# Reading a nanobody interface with a DUF1902 protein

The starting design is a nanobody that lays its framework and CDR loops against a strand, a helix and adjoining loops of its target, a DUF1902 domain-containing protein from Corynebacterium.

Target sequence: MNRFTATVEYSSGWWVGQLEEDAGVIVQARSVEQLRNEFREALRLFPELTAHPATAHIEITVVGEAGGAGSTS

Starting nanobody: EVQLVESGGGLVQPGGSLTLSCAASGFTFSDYVMAWYRQAPGKKRELVAGILIDDDPVYMDSVKGRFTISRDNAKNSVYLQMNSLRAEDTAVYYCAAFNPAEGGKQYWGQGTLVTVSS

Here is the predicted structure of the unmutated complex.
Amino acid sequence: MNRFTATVEYSSGWWVGQLEEDAGVIVQARSVEQLRNEFREALRLFPELTAHPATAHIEITVVGEAGGAGSTS
Amino acid sequence: EVQLVESGGGLVQPGGSLTLSCAASGFTFSDYVMAWYRQAPGKKRELVAGILIDDDPVYMDSVKGRFTISRDNAKNSVYLQMNSLRAEDTAVYYCAAFNPAEGGKQYWGQGTLVTVSS
Repeated sequence: MNRFTATVEYSSGWWVGQLEEDAGVIVQARSVEQLRNEFREALRLFPELTAHPATAHIEITVVGEAGGAGSTS
Repeated sequence: EVQLVESGGGLVQPGGSLTLSCAASGFTFSDYVMAWYRQAPGKKRELVAGILIDDDPVYMDSVKGRFTISRDNAKNSVYLQMNSLRAEDTAVYYCAAFNPAEGGKQYWGQGTLVTVSS
């Protein structure tokens, strides 16, 4: 499997994300696109999660009080 | 019994340097990916850097060019050299170990505090 779901939130100029598939994959970045790149770099340390970290698909779910669409099902 | 013990934390001025150490026991050190995480007050813990069993390092963008991770398999230790420290680097730093052959089980140290303040 090379698809992951990240729960992300924005606070004080930073996006912070954590993978739902593994709580140890926690990264931060200045933009969501950079956050995806940070997730892919972090996945290099978790070969049991993926053999292809550089091409991992990261689906973003924004949480917290920051977004207007935060209650979508 | 697996143990990871961090040391080297302290108070340092902005622009300063510190070296963190993590001494490991209770497992075959050369078979483990080693990593450093940090947690600032009021924030979630985040990955900082890691080093693969073949000594290939991985750095998060926020520390790339400033921090260097290394390992010494003869001493069962991993190190984080932190240069050009900034106030936003203030956090408790945790050592972590992971062996892919053990189904993704992770081991954690107790943490060492780094404070970057004028």

Numbering runs sequentially along each chain. The binder's Val33, Leu47, Leu52 and Val58 gather around target Leu45, while its Phe98 and Pro100 rest against target Phe46 and Pro47. All structures and binding effects here are predictions, not experimental findings. Each step mutates the template, the best design so far.

## Val58Leu and Gln106Tyr

What do larger side chains in CDR2 and CDR3 bring?

Prediction: Binding is much weaker in the model. Val58 lay against target Glu41, Arg44 and Leu45, while Gln106 only grazed the target. The variant has no reliable placement, and neither mutation can be singled out.

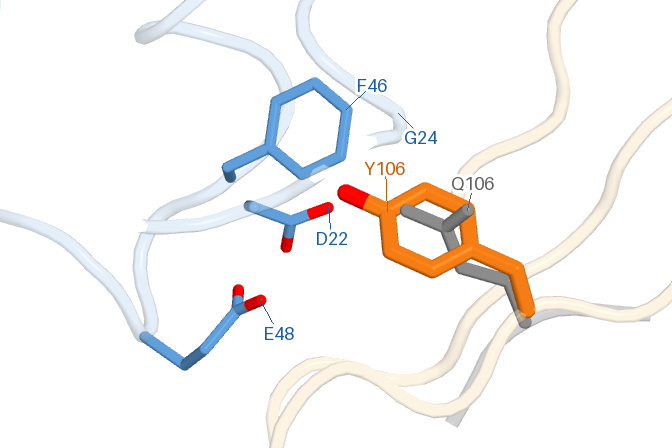
Gln106Tyr overlaid on the template's pose, with the old side chain gray, the new orange, and target Asp22, Gly24 and Phe46 blue. These views use one predicted model apiece and draw its polar contacts as dashes; only those that persist from model to model count as bonds in the text.

## Gly50Trp and Gln106Lys

How does a CDR2 tryptophan fare with a CDR3 lysine?

Prediction: The pair scores far below the template. Gly50 sat just within reach of target Leu45, where a bulky ring may not fit, though no dependable pose confirms this.

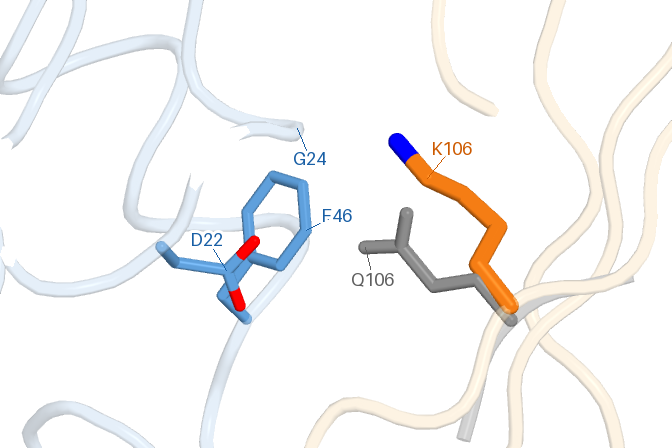
Gln106Lys overlaid on the template's pose near target Asp22, Gly24 and Phe46.

## Asp31Asn and Val58Trp

What if CDR1 loses a charge and CDR2 gains a ring?

Prediction: A large predicted loss follows. Asp31 had no lasting contact, so crowding of the target helix by Trp58 is the likelier cause, although the variant's placement is uncertain.

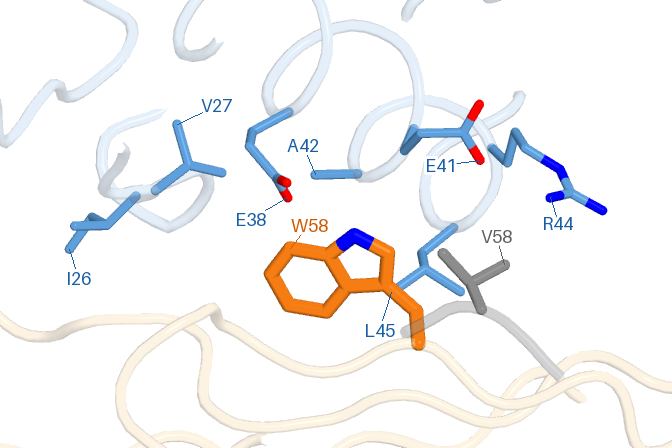
Val58Trp with target Glu41, Arg44 and Leu45.

## Gly50Glu and Pro100Glu

Do glutamates suit CDR2 and CDR3?

Prediction: This variant is far less likely to bind, by the model. No clear pose emerges. Glu50 may bury a charge beside target Leu45, and Glu100 gives up the ring that met target Pro47.

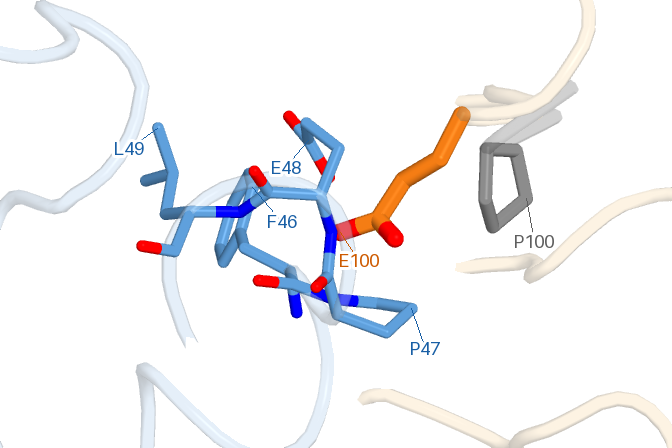
Pro100Glu superimposed on the template's pose near target Pro47 and Glu48.

## Val58Met and Gln106Asn

What comes of a longer side chain at 58 and a shorter one at 106?

Prediction: Predicted binding is much weaker. Flexible methionine may fit against the target helix less neatly than compact valine, but there is no trustworthy pose to check.

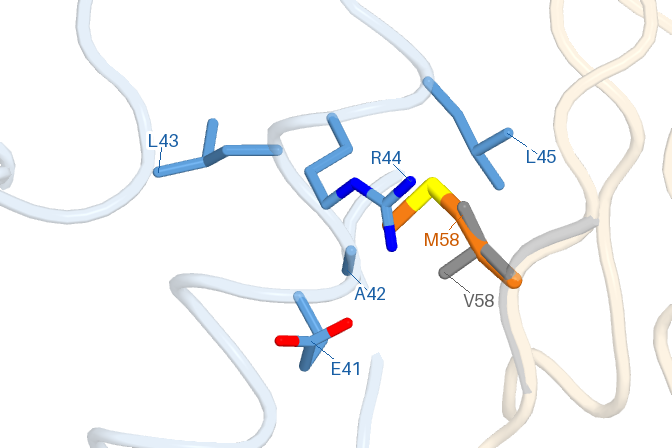
Val58Met overlaid on the template's pose beside target Glu41, Arg44 and Leu45.

## Val33Trp and Leu52Glu

What happens with bulk in CDR1 and charge in CDR2?

Prediction: The pair is predicted to diminish binding sharply. Both original residues touched target Leu45. The variant finds no settled position, plausibly because that nonpolar cluster is disrupted.

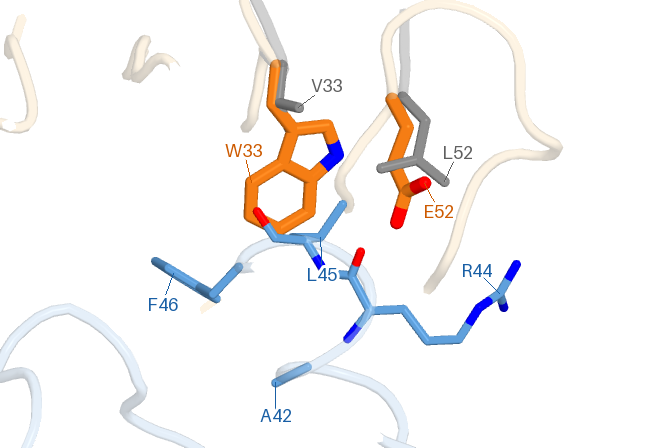
Val33Trp and Leu52Glu laid over the template's pose near target Leu45 and Phe46.

## Leu52Val and Val58Leu

Suppose CDR2's leucine and valine trade places: does it matter?

Prediction: The swap scores below the template. Both positions contacted target Leu45, and the pose is now uncertain. Since both remain nonpolar, shape seems to matter too.

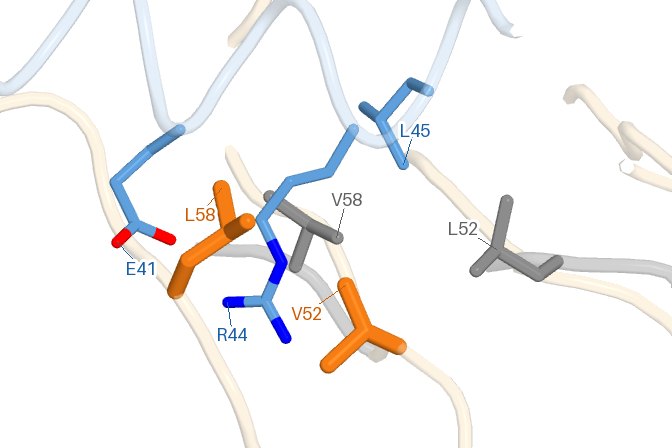
Leu52Val and Val58Leu with target Glu41, Arg44 and Leu45.

## Gly50Lys and Phe98Leu

How about lysine in CDR2 and leucine in CDR3?

Prediction: The predicted loss is large. With no convincing pose, the cause could be a long, charged side chain near target Leu45 or removal of the ring that met target Phe46.

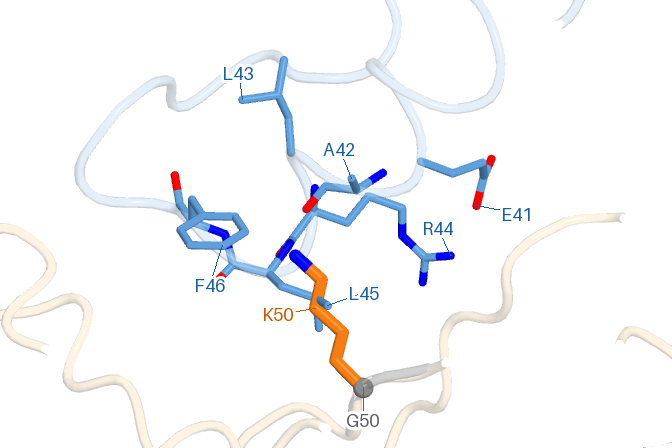
Gly50Lys superimposed on the template's pose near target Ala42 and Leu45.

## Asp55Gly

What does removing an acidic CDR2 side chain do?

Prediction: It brings a predicted gain, and this design becomes the template. Neither residue holds a steady contact with the target, so contacts do not explain the result. Glycine may ease the loop's turn.

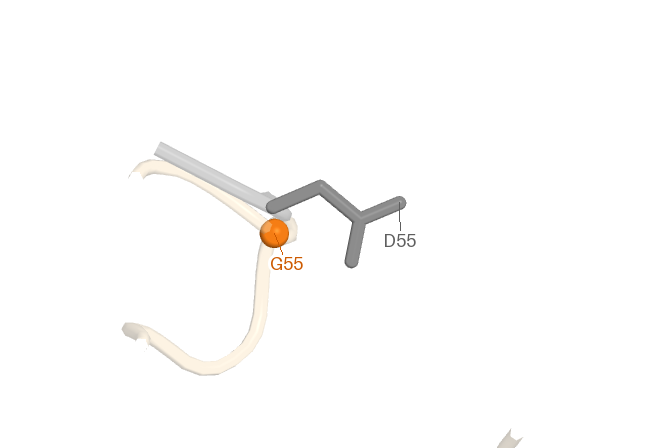
Asp55Gly, with no target residue near enough to draw.

## Leu52Phe and Gly104Asp

How does the new template take a CDR2 ring and a CDR3 acid?

Prediction: It becomes much less likely to bind, by the model. Leu52 leaned on target Leu45, and Gly104 skimmed target Glu48. Crowding or charge repulsion is conceivable, but the placement is unresolved.

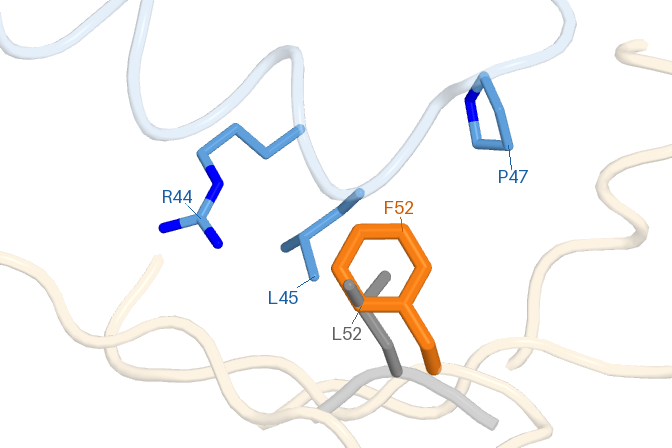
Leu52Phe with target Arg44, Leu45 and Pro47.

## Ile51His and Val58Asn

What if CDR2 becomes more polar?

Prediction: The variant scores far below the template. Ile51 hardly reached target Leu45, whereas Val58 sat against it. Asparagine may suit that nonpolar contact poorly, though no firm pose is available.

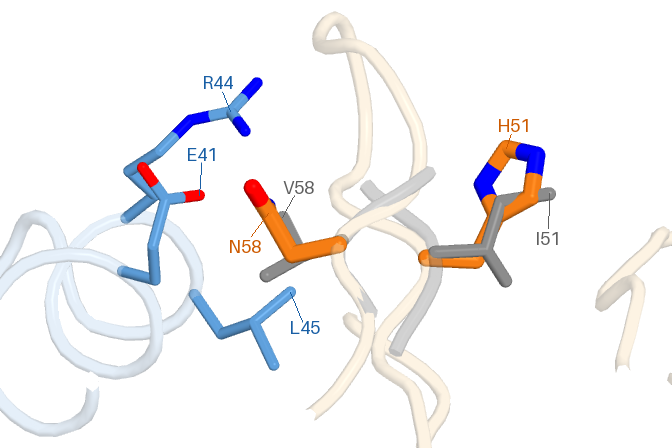
Ile51His and Val58Asn overlaid on the template's pose near target Glu41, Arg44 and Leu45.

## Gly50Tyr and Asp56Asn

What follows from adding a ring and removing a charge within CDR2?

Prediction: Modelled binding falls steeply. Asparagine cannot keep Asp56's salt bridge to target Arg44, and tyrosine may collide with target Leu45. Either could account for the lack of a reliable pose.

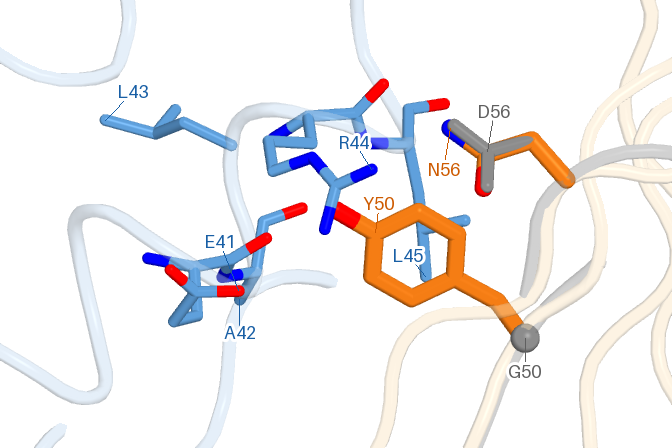
Gly50Tyr and Asp56Asn laid over the template's pose near target Arg44 and Leu45.

## Phe98Leu and Gly103Ala

How does leucine at 98 fare when its partner is a CDR3 alanine?

Prediction: The pair is predicted to boost binding, and both mutations join the template. Leu98 keeps the contact with target Phe46, and Ala103, like glycine, only brushes target Glu48, leaving the gain unexplained. In hindsight, Gly50Lys probably drove the earlier loss involving Phe98Leu.

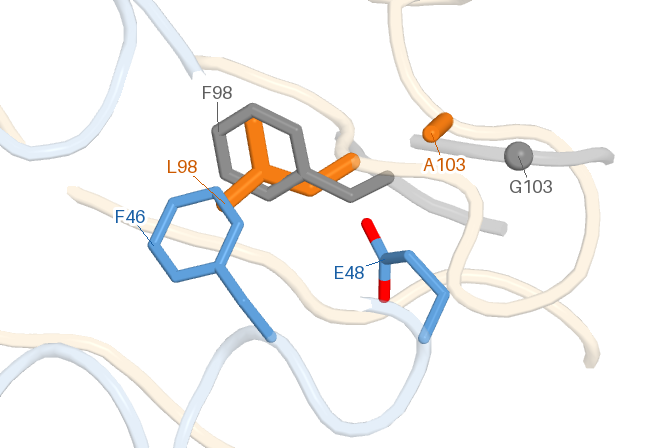
Phe98Leu and Gly103Ala with target Phe46 and Glu48.

## Leu98Arg and Ala103Pro

What about arginine and proline at those same positions?

Prediction: Predicted binding is stronger, and both are carried forward. Arg98 still lies against target Phe46, and adds a hydrogen bond to the target's Leu45 backbone and a salt bridge to its Glu48. Pro103 now rests on Glu48 too, while binder Gln106 loses a hydrogen bond to target Asp22.

Arginine's nonpolar stem and charged tip appear well matched to this aromatic and acidic loop, and proline may stiffen CDR3. Their contributions cannot be separated.

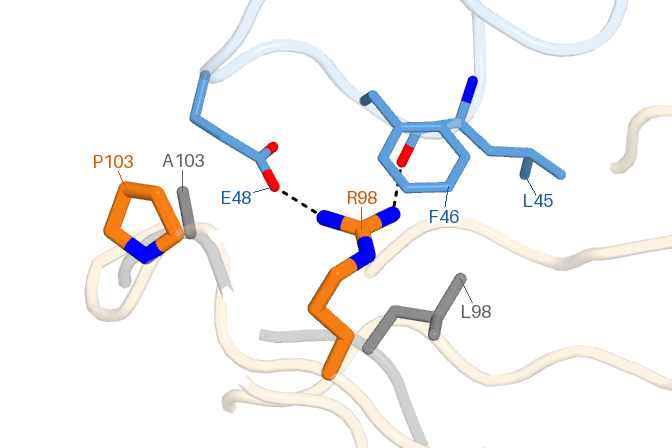
Leu98Arg and Ala103Pro with target Leu45, Phe46 and Glu48.

## Ile51Gln and Pro100Gln

What do glutamines in CDR2 and CDR3 change?

Prediction: The result is a predicted loss. Gln51 still grazes target Leu45, and Gln100 still meets target Pro47 and Glu48. Elsewhere, binder Leu52 reaches target Pro47 and the Gly104 backbone hydrogen-bonds to target Asp22, but Asp56 loses its salt bridge to target Arg44, which may outweigh those additions.

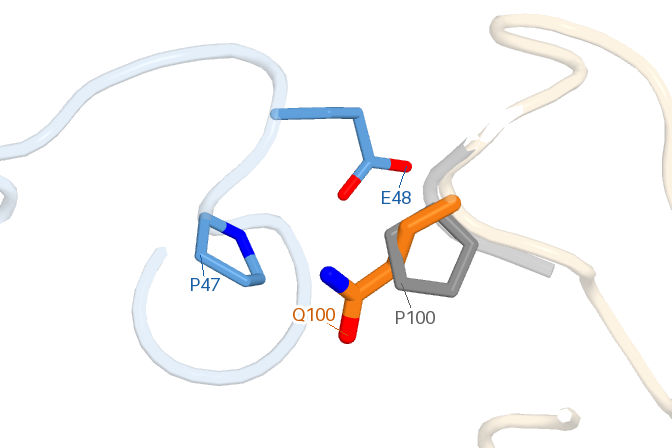
Pro100Gln with target Pro47 and Glu48.

## Gly50Met

What does methionine alone do at this CDR2 position?

Prediction: It scores far below the template, with no credible pose. This isolates position 50 and suggests that glycine leaves room for target Leu45, consistent with the tryptophan, glutamate, lysine and tyrosine variants.

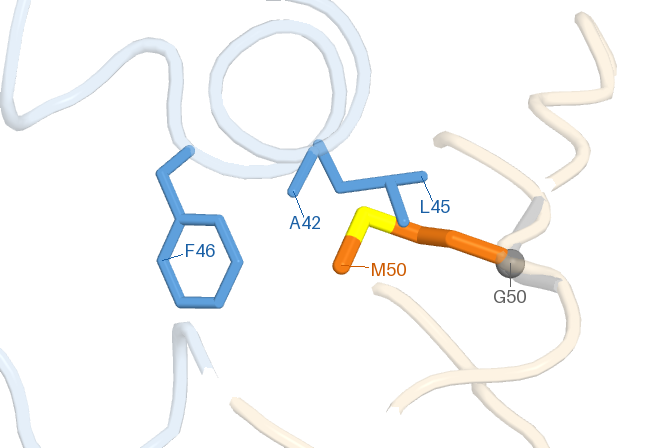
Gly50Met overlaid on the template's pose near target Ala42, Leu45 and Phe46.

## What this target wants

The best design carries Asp55Gly, Phe98Arg and Gly103Pro. It scores far above the start, and its interface is predicted with confidence.

Final nanobody: EVQLVESGGGLVQPGGSLTLSCAASGFTFSDYVMAWYRQAPGKKRELVAGILIDGDPVYMDSVKGRFTISRDNAKNSVYLQMNSLRAEDTAVYYCAARNPAEPGKQYWGQGTLVTVSS

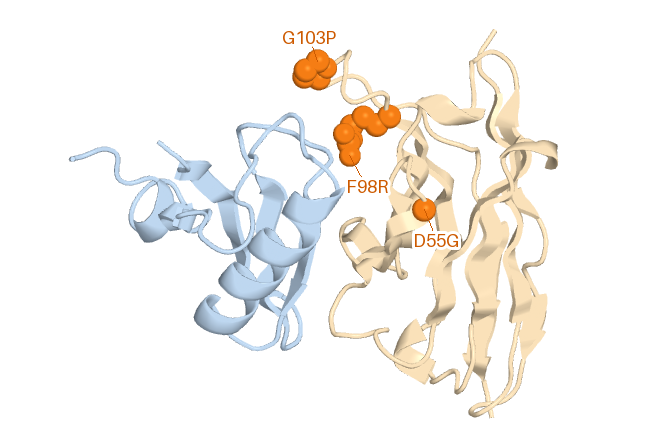
The final complex, with the target pale blue, the binder pale orange and side chains that differ from the start as orange spheres.

The predictions favor a snug aliphatic cradle for target Leu45, built from binder Val33, Leu47, Leu52 and Val58, with glycine at 50. They disfavor bulk or charge there, although among these positions only 50 was mutated alone.

Around the cradle, they favor complementary charges: binder Asp56 facing target Arg44, and binder Arg98 facing target Glu48. Prolines at binder positions 100 and 103 cover the target's Pro47 and Glu48, and glycine is preferred to aspartate at 55.

The framework supplies contacts that no step tests. Binder Tyr37, Glu46 and Leu47 hydrogen-bond to target Gly24, Gln28 and Ile26 respectively, binder Lys44 pairs with target Glu9, and binder Met60 lies against target Val27 and the helix. The favored design keeps this footing, leaves room for target Leu45, and adds its new contacts mainly through CDR3.